Biochemist: The target is a FeoA-like domain from a bacterial ferrous iron transporter protein, and the binder is a nanobody. Residues are counted straight along each chain, not by an antibody numbering scheme.
Target: MTSLDRVEENGRARVVDIQGGWGIRGRLGQMGIHPGDLLTVRRCGALRGPILIEVHGFQVALGRGIARRILVEGVK
Starting nanobody: QVQLQESGGGLVQAGGSLRLSCVASGRTFSNSAMVWFRQAPGKERKFVAAIEGLDILYAESVKGRFTISRDNAKNTVHLQMNSLKPEDTAVYYCHSDDEYGGRKYWGKGTQVTVSS

Predicted complex (target, then binder):
């Protein structure tokens, strides 16, 4: 289990939990990101910068601060 | 209350340039990722470019032609679009991940139309 910001480019991961209060969980949920959802990292830098993901066939771009709060587990 | 206002769209011939601006009011976005999306008629909204601090991502289809930049003093993000193609025709939307209230934090967008 790791955070979304550590998932490699083209990596697939399933959301395990979202760290933080109801505000951040609600905001991410409006973007289609809930525990149990499958994410694919489409583009990212190695250590910094925005992360482009795909969830439910839609593209979402997140800052690293938000990505660090999304706990995931690898798929396969 | 956060509000995002896009501007700078218009009609331009293929090969031309446009500069889009997105002004944020309310909370400071200096630590947030700011994102440009675009949506052509009948299609899904697609990622164009994002900036977080000094770090930048581009969609492959715009890399080398578009430049995103940020002026934190004015709380403004720009999208310089060069070598425009008819395929770039869309409504362009600005978005921030710090205040991602879905539809409420998407502006009306700014129309870009590229004629051949």
């Amino acid at each position: 289990m790791t955070s979304l910001d550590r998932v490699e480019e083209n990596g697939r991961a399933r959301v395990v939990d979202i760290q933080g209060g109801w505000g951040i969980r609600g905001r991410l949920g409006q973007m289609g990101i809930h525990p149990g959802d499958l994410l694919t990292v489409r583009r990212c830098g190695a250590l910094r910068g925005p992360i482009l993901i795909e969830v439910h066939g839609f593209q979402v771009a997140l800052g690293r601060g938000i990505a660090r709060r999304i706990l995931v587990e690898g798929v396969k | 209350q956060v509000q995002l206002q896009e501007s700078g769209g218009g009609l331009v011939q293929a090969g031309g340039s446009l500069r889009l601006s997105c002004v944020a009011s309310g909370r400071t976005f200096s630590n947030s990722a700011m994102v440009w999306f675009r949506q052509a008629p009948g299609k899904e909204r697609k990622f164009v470019a994002a900036i977080e601090g000094l770090d930048i991502l581009y969609a492959e289809s715009v890399k080398g032609r578009f430049t995103i930049s940020r002026d934190n003093a004015k709380n403004t993000v720009h999208l310089q679009m060069n070598s425009l193609k008819p395929e770039d025709t869309a409504v362009y939307y600005c978005h921030s991940d710090d205040e991602y209230g879905g539809r409420k934090y998407w502006g009306k967008g700014t129309q870009v139309t590229v004629s051949s």
What does the site look like?

Structural biologist: It centers on the target's loop from Gly45 to Pro50, flanked by strands and by helices carrying Arg27, Leu28, Met31, Arg64 and Arg69. So it mixes greasy patches, exposed backbone and a good deal of positive charge. Everything here, structures and binding outcomes alike, is computed, not measured.

Biochemist: The first candidate carries two mutations, glutamate 52 to tyrosine and leucine 57 to asparagine. In the starting nanobody, Glu52 touches the target's Pro50 and Gly63, and its side chain hydrogen-bonds to the backbone of Arg64. Leu57 sits against the target's Arg43, Pro50 and Ile51. Which direction is binding predicted to move?

Structural biologist: Downward, and by a lot, so the starting nanobody remains the working design. No reliable pose comes out, so the new contacts are unknown. Perhaps polar asparagine is a poor stand-in for greasy leucine, but the two mutations can't be separated.

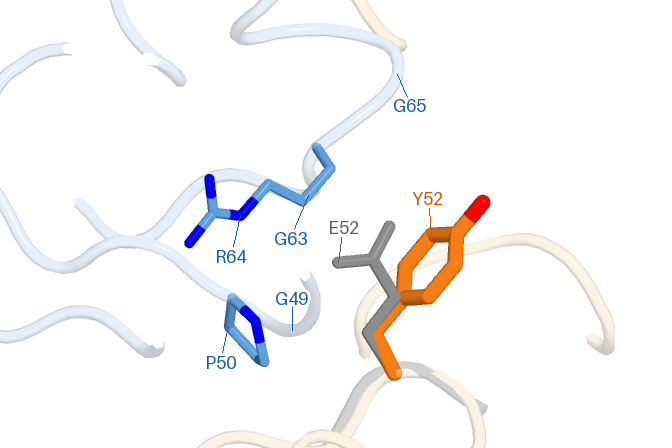
Glutamate 52 to tyrosine, with the old side chain in gray, the new one in orange and target residues, including Pro50, Gly63 and Arg64, in blue; the variant is laid onto the earlier design's pose. Throughout, dashed lines are the polar contacts of just the one model drawn; some don't hold up in repeat predictions, and the text doesn't count them.

Biochemist: Next, arginine 103 to aspartate, in the third binding loop. Arg103 has no steady contact with the target. Is this candidate predicted to bind more tightly or more loosely than the working design?

Structural biologist: More loosely, by a plain margin, so the working design stands. The pose is unreliable, and the old contacts don't explain the loss.

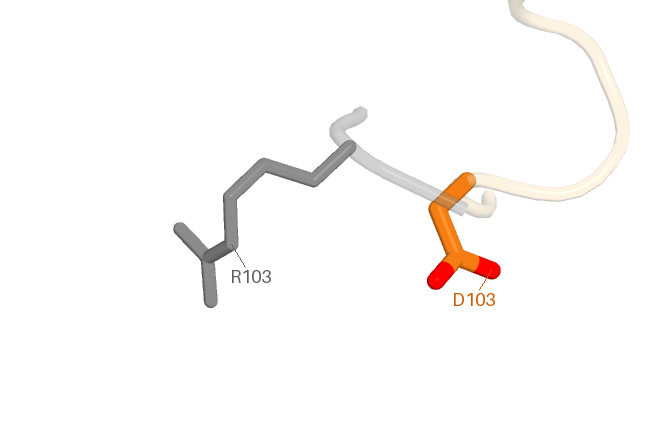
Arginine 103 to aspartate, laid onto the earlier design's pose, with no target residue close enough to be drawn.

Biochemist: Now glutamate 52 to tyrosine again, this time with leucine 57 to aspartate. The old contacts are those of the first candidate. Relative to the working design, is this a tighter or a looser binder?

Structural biologist: Much looser, by prediction, and it is set aside. Again there is no trustworthy pose. A charged aspartate probably suits leucine's greasy spot badly, though the tyrosine may share the blame.

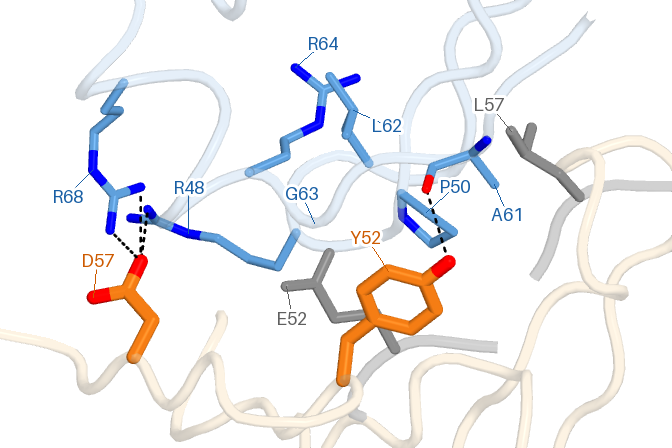
Glutamate 52 to tyrosine and leucine 57 to aspartate, near the target's Pro50, Ala61, Gly63 and Arg64.

Biochemist: Another pair: alanine 33 to tyrosine and glutamate 52 to leucine. Ala33 only grazes the target's Leu62 and Gly63, while Glu52 has the contacts already described. Do these mutations weaken predicted binding?

Structural biologist: Yes, severely, so the working design is unchanged. The new contacts can't be read with confidence. Leucine can't make glutamate's side-chain hydrogen bond, which may matter, but the bulky tyrosine at 33 could also be at fault.

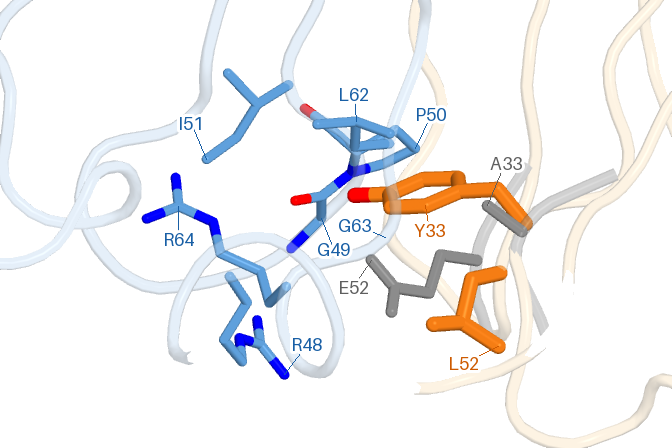
Alanine 33 to tyrosine and glutamate 52 to leucine, laid onto the earlier design's pose, near the target's Pro50, Leu62, Gly63 and Arg64.

Biochemist: What about leucine 57 to tyrosine with tyrosine 100 to proline? Leu57 lies against the target's Arg43, Pro50 and Ile51, and Tyr100 against its Arg27. Which way does predicted binding go?

Structural biologist: Down, by a large step, and the working design stays. With no dependable pose, the cause is open. Tyrosine may be too big for leucine's place, or the loss of the aromatic ring at 100 may count.

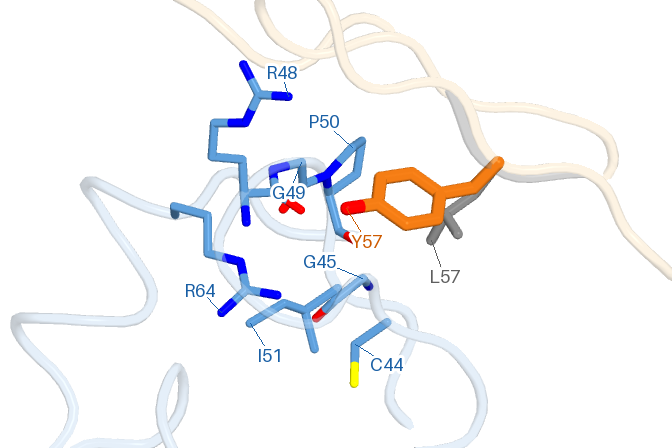
Leucine 57 to tyrosine, laid onto the earlier design's pose, near the target's Cys44, Pro50 and Ile51.

Biochemist: Here is a single mutation, lysine 104 to phenylalanine. Lys104 makes no steady contact with the target. Is the candidate expected to bind more tightly or more loosely?

Structural biologist: More tightly, by a plain margin, so it becomes the working design. Phe104 now rests against the target's Arg27, Leu28, Met31 and Leu62. Elsewhere, the binder's Asp55 gains a side-chain hydrogen bond to the backbone of the target's Ala46. The likely reason is that a greasy ring suits this largely greasy patch better than a charged lysine.

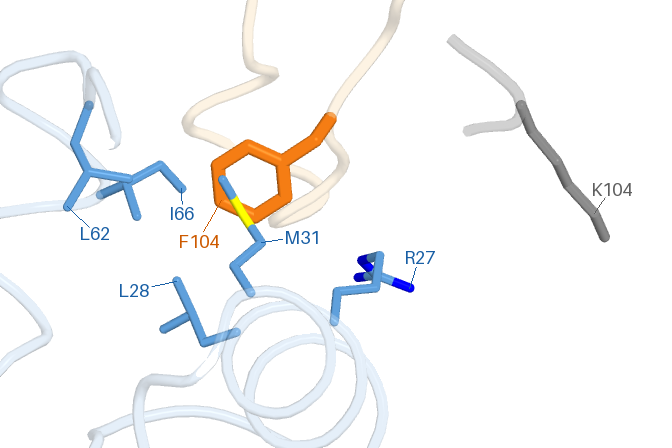
Lysine 104 to phenylalanine, with the old binder laid onto the new pose, near the target's Arg27, Leu28, Met31 and Leu62.

Biochemist: On that design, alanine 50 becomes leucine and leucine 54 becomes histidine. Ala50 touches the target's Pro50, and Leu54 just brushes its Leu47. Tighter or looser, by prediction?

Structural biologist: Looser, plainly, so the Phe104 design is kept. Leu50 does reach the target's Pro50, Ala61 and Leu62, but His54 holds nothing steadily. The whole pose shifts, and the binder's Phe47 loses its backbone hydrogen bond to the target's Gln59. Leucine's extra bulk may force that shift, though the histidine can't be ruled out.

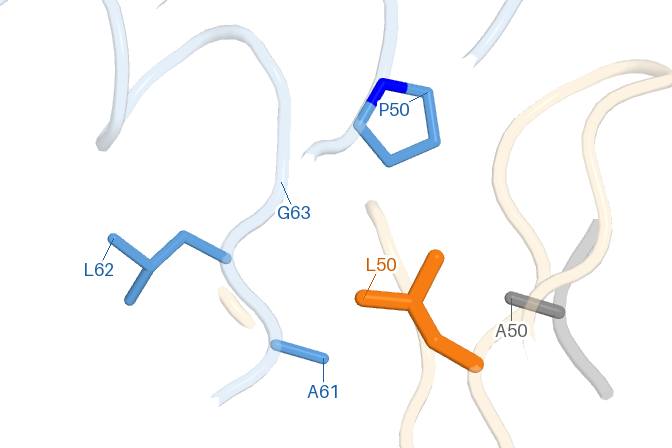
Alanine 50 to leucine, near the target's Pro50, Ala61, Leu62 and Gly63.

Biochemist: Next, aspartate 98 to tyrosine. Asp98 only skims the target's Ile66. Does the mutation weaken predicted binding?

Structural biologist: Yes, plainly, and the working design holds. Tyr98 gains a backbone hydrogen bond to the target's Arg27. Meanwhile the binder's Asp55 loses its hydrogen bond to the backbone of Ala46, which may cost more than the new bond returns.

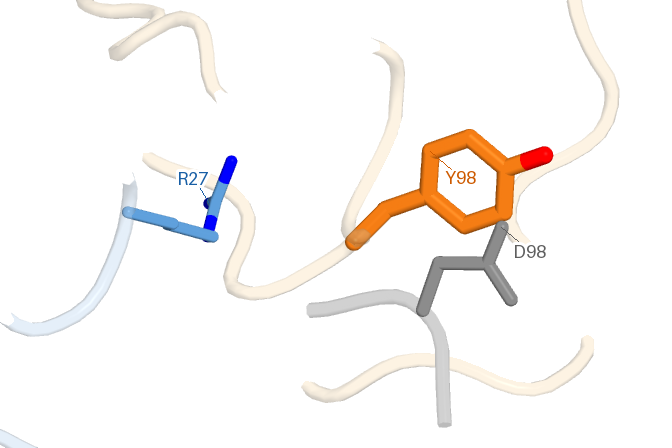
Aspartate 98 to tyrosine, near the target's Arg27.

Biochemist: Now leucine 57 to glutamate, on its own. In the working design, Leu57 lies against the target's Arg43, Cys44 and Pro50. Which direction does the prediction take?

Structural biologist: Sharply downward, so leucine stays. The pose is too uncertain to show new contacts. Glutamate could in principle attract Arg43, yet that doesn't rescue it; burying a charge where a greasy side chain sat is the likelier problem.

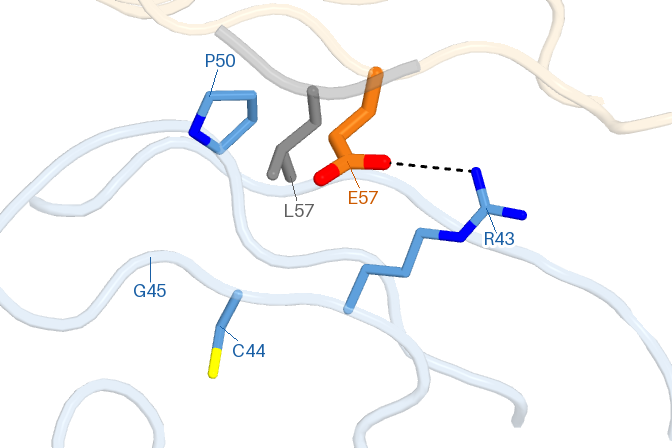
Leucine 57 to glutamate, near the target's Arg43, Cys44, Gly45 and Pro50.

Biochemist: Two mutations in the third loop: glutamate 99 to aspartate and arginine 103 to aspartate. Glu99 touches the target's Gly65, and its backbone hydrogen-bonds to Arg69. Arg103 now lies against the target's Arg27, like charge beside like. Is tighter or looser binding predicted?

Structural biologist: Looser, by a plain margin, so neither mutation is kept. Asp103 does form a salt bridge with the target's Arg27, and Asp99 keeps the backbone bond but not the contact with Gly65. The binder's Asp55 also loses its hold on Gly45 and Ala46, so one new salt bridge may not make up for what slips elsewhere.

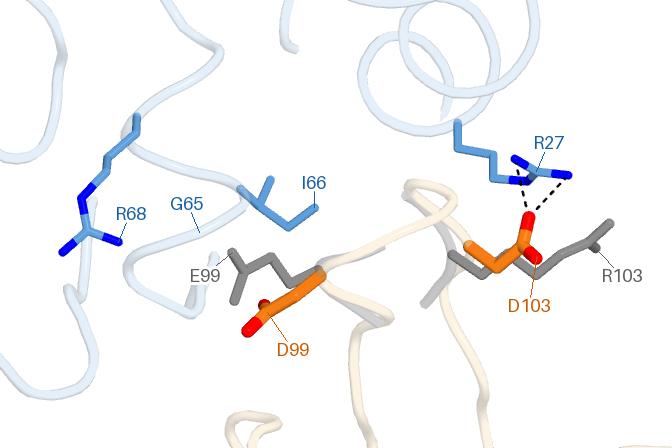
Glutamate 99 to aspartate and arginine 103 to aspartate, near the target's Arg27, Gly65 and Ile66.

Biochemist: Then aspartate 55 to alanine. Asp55 nestles into the target's loop from Gly45 to Pro50, its side chain hydrogen-bonded to the backbone of Ala46, Leu47 and Gly49. Is this a tighter or a looser binder, as modelled?

Structural biologist: Far looser, and the working design is untouched. Ala55 merely skims the target's Arg48, Gly49 and Pro50. Alanine has no polar group to replace those side-chain hydrogen bonds, which probably explains much of the drop.

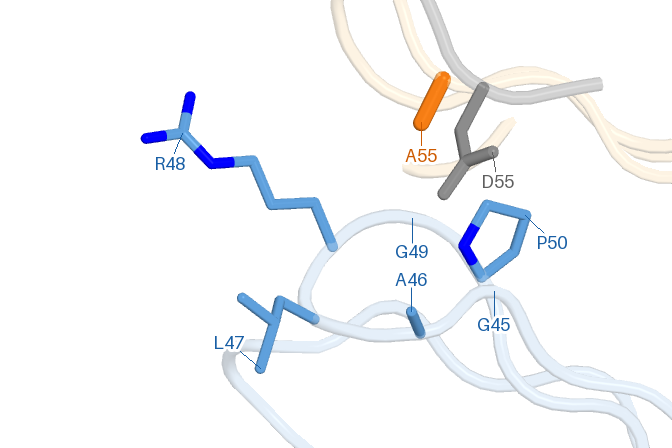
Aspartate 55 to alanine, near the target's loop from Gly45 to Pro50.

Biochemist: Suppose aspartate 55 to alanine is paired with glutamate 99 to aspartate. The old contacts are as before at both positions. Does the pair weaken predicted binding?

Structural biologist: Yes, again by a wide margin, so the working design stays. Ala55 touches only the target's Arg48, while Asp99 keeps both the contact with Gly65 and the backbone bond to Arg69. The missing hydrogen bonds at 55 again look like the likely cause.

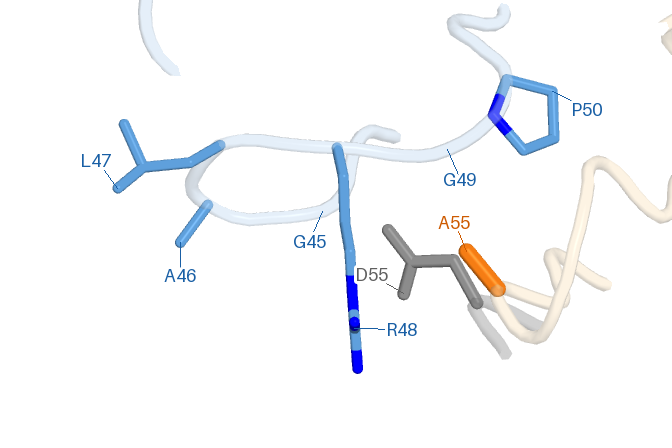
Aspartate 55 to alanine in the paired candidate, near the target's Ala46, Leu47, Arg48 and Gly49.

Biochemist: A subtle one: glutamate 52 to aspartate. Glu52 now touches the target's Gly49, Pro50, Gly63 and Arg64, with its side chain still bonded to the backbone of Arg64. Where does predicted binding go?

Structural biologist: Down, and steeply, so glutamate remains. No firm pose shows what Asp52 touches. The charge is the same but the side chain is shorter, so reach is probably what is lost.

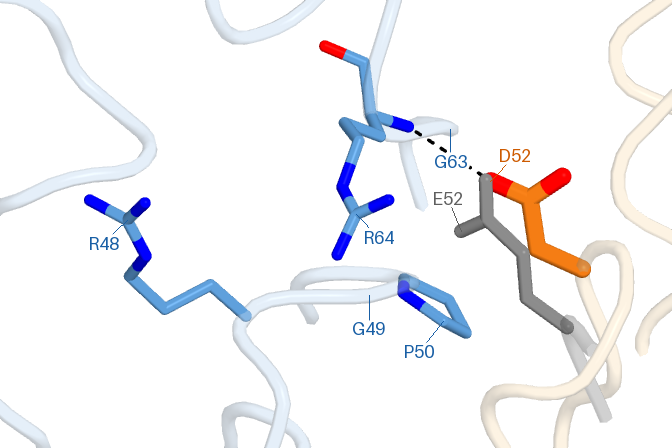
Glutamate 52 to aspartate, near the target's Gly49, Pro50, Gly63 and Arg64.

Biochemist: And glutamate 99 to histidine? Glu99 touches the target's Gly65 and makes its backbone bond to Arg69. Is the candidate predicted to be tighter or looser?

Structural biologist: Neither; it comes out about level, and the working design is retained. His99 keeps the contact with Gly65 but loses the backbone bond to Arg69. The contacts alone don't explain why that costs nothing.

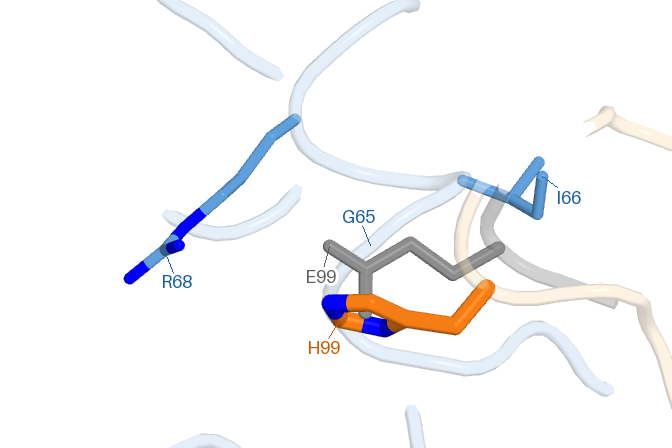
Glutamate 99 to histidine, near the target's Gly65, Ile66 and Arg68.

Biochemist: Back to leucine 57, now to glutamine, which is uncharged. The leucine's neighbors are still the target's Arg43, Cys44 and Pro50. Does the model call this tighter or looser?

Structural biologist: Much looser, so leucine is kept. The pose can't be trusted in detail. Since glutamine carries no charge, polarity alone seems enough to spoil this spot.

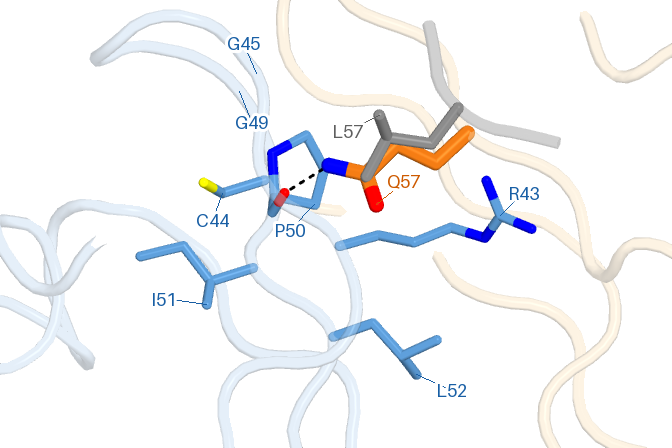
Leucine 57 to glutamine, near the target's Arg43, Cys44, Pro50 and Ile51.

Biochemist: Now glutamate 99 to aspartate with glycine 101 to serine. Glu99 has the contacts just described, and Gly101 barely meets the target's Arg27. Do these mutations weaken predicted binding?

Structural biologist: No, they strengthen it, and by a large margin, so this becomes the working design. Asp99 keeps its contact with the target's Gly65 and its backbone bond to Arg69, and adds a salt bridge to Arg69. Ser101 gains a backbone hydrogen bond to Arg27. The pairing of opposite charges at Arg69 probably helps, but the two mutations share the credit.

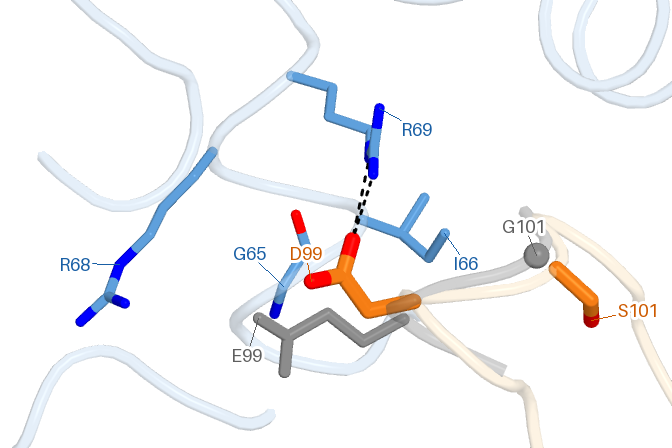
Glutamate 99 to aspartate and glycine 101 to serine, near the target's Gly65, Ile66 and Arg69.

Biochemist: Which design stands best overall?

Structural biologist: That last one, with Asp99, Ser101 and Phe104. It is predicted to bind far more tightly than the starting nanobody.
Final nanobody: QVQLQESGGGLVQAGGSLRLSCVASGRTFSNSAMVWFRQAPGKERKFVAAIEGLDILYAESVKGRFTISRDNAKNTVHLQMNSLKPEDTAVYYCHSDDDYSGRFYWGKGTQVTVSS

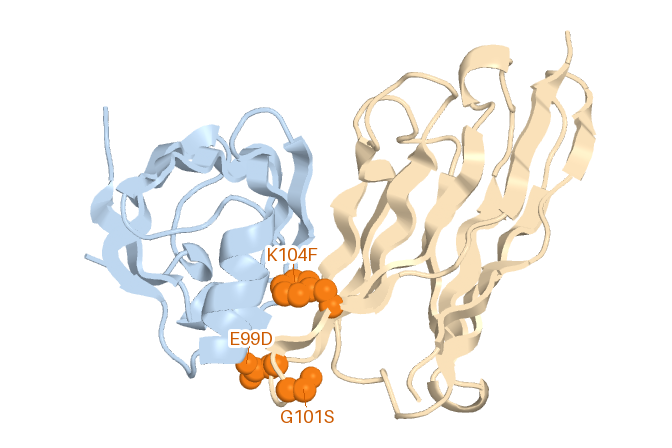
The whole final complex, with the target in pale blue, the binder in pale orange and the side chains that differ from the start as orange spheres.

Biochemist: So what does this target want from a binder?

Structural biologist: The predictions favor a greasy leucine at binder position 57, against the target's Arg43, Cys44 and Pro50. Glutamate and glutamine each fail there alone, and asparagine, aspartate and tyrosine fail in company. Other greasy side chains remain untried.

Position 52 favors glutamate, long enough to reach the backbone of Arg64; even aspartate falls far short. Position 55 favors an aspartate that can hydrogen-bond to the exposed backbone of the target's loop, and alanine there is costly. Position 104 favors an aromatic ring over lysine, against Leu28, Met31 and Leu62.

Position 99 is more forgiving. Histidine matches glutamate, and aspartate appears in the best design, but only serine 101 came with it there, and aspartate didn't rescue two other combinations.

As for what to avoid, the predictions disfavor aspartate at 103, even though it can pair with Arg27, and tyrosine at 98. They also advise caution about adding bulk at 50, where leucine was tried only alongside histidine 54. The broader lesson is that a new contact helps only if the anchors at 52, 55 and 57 keep their grip.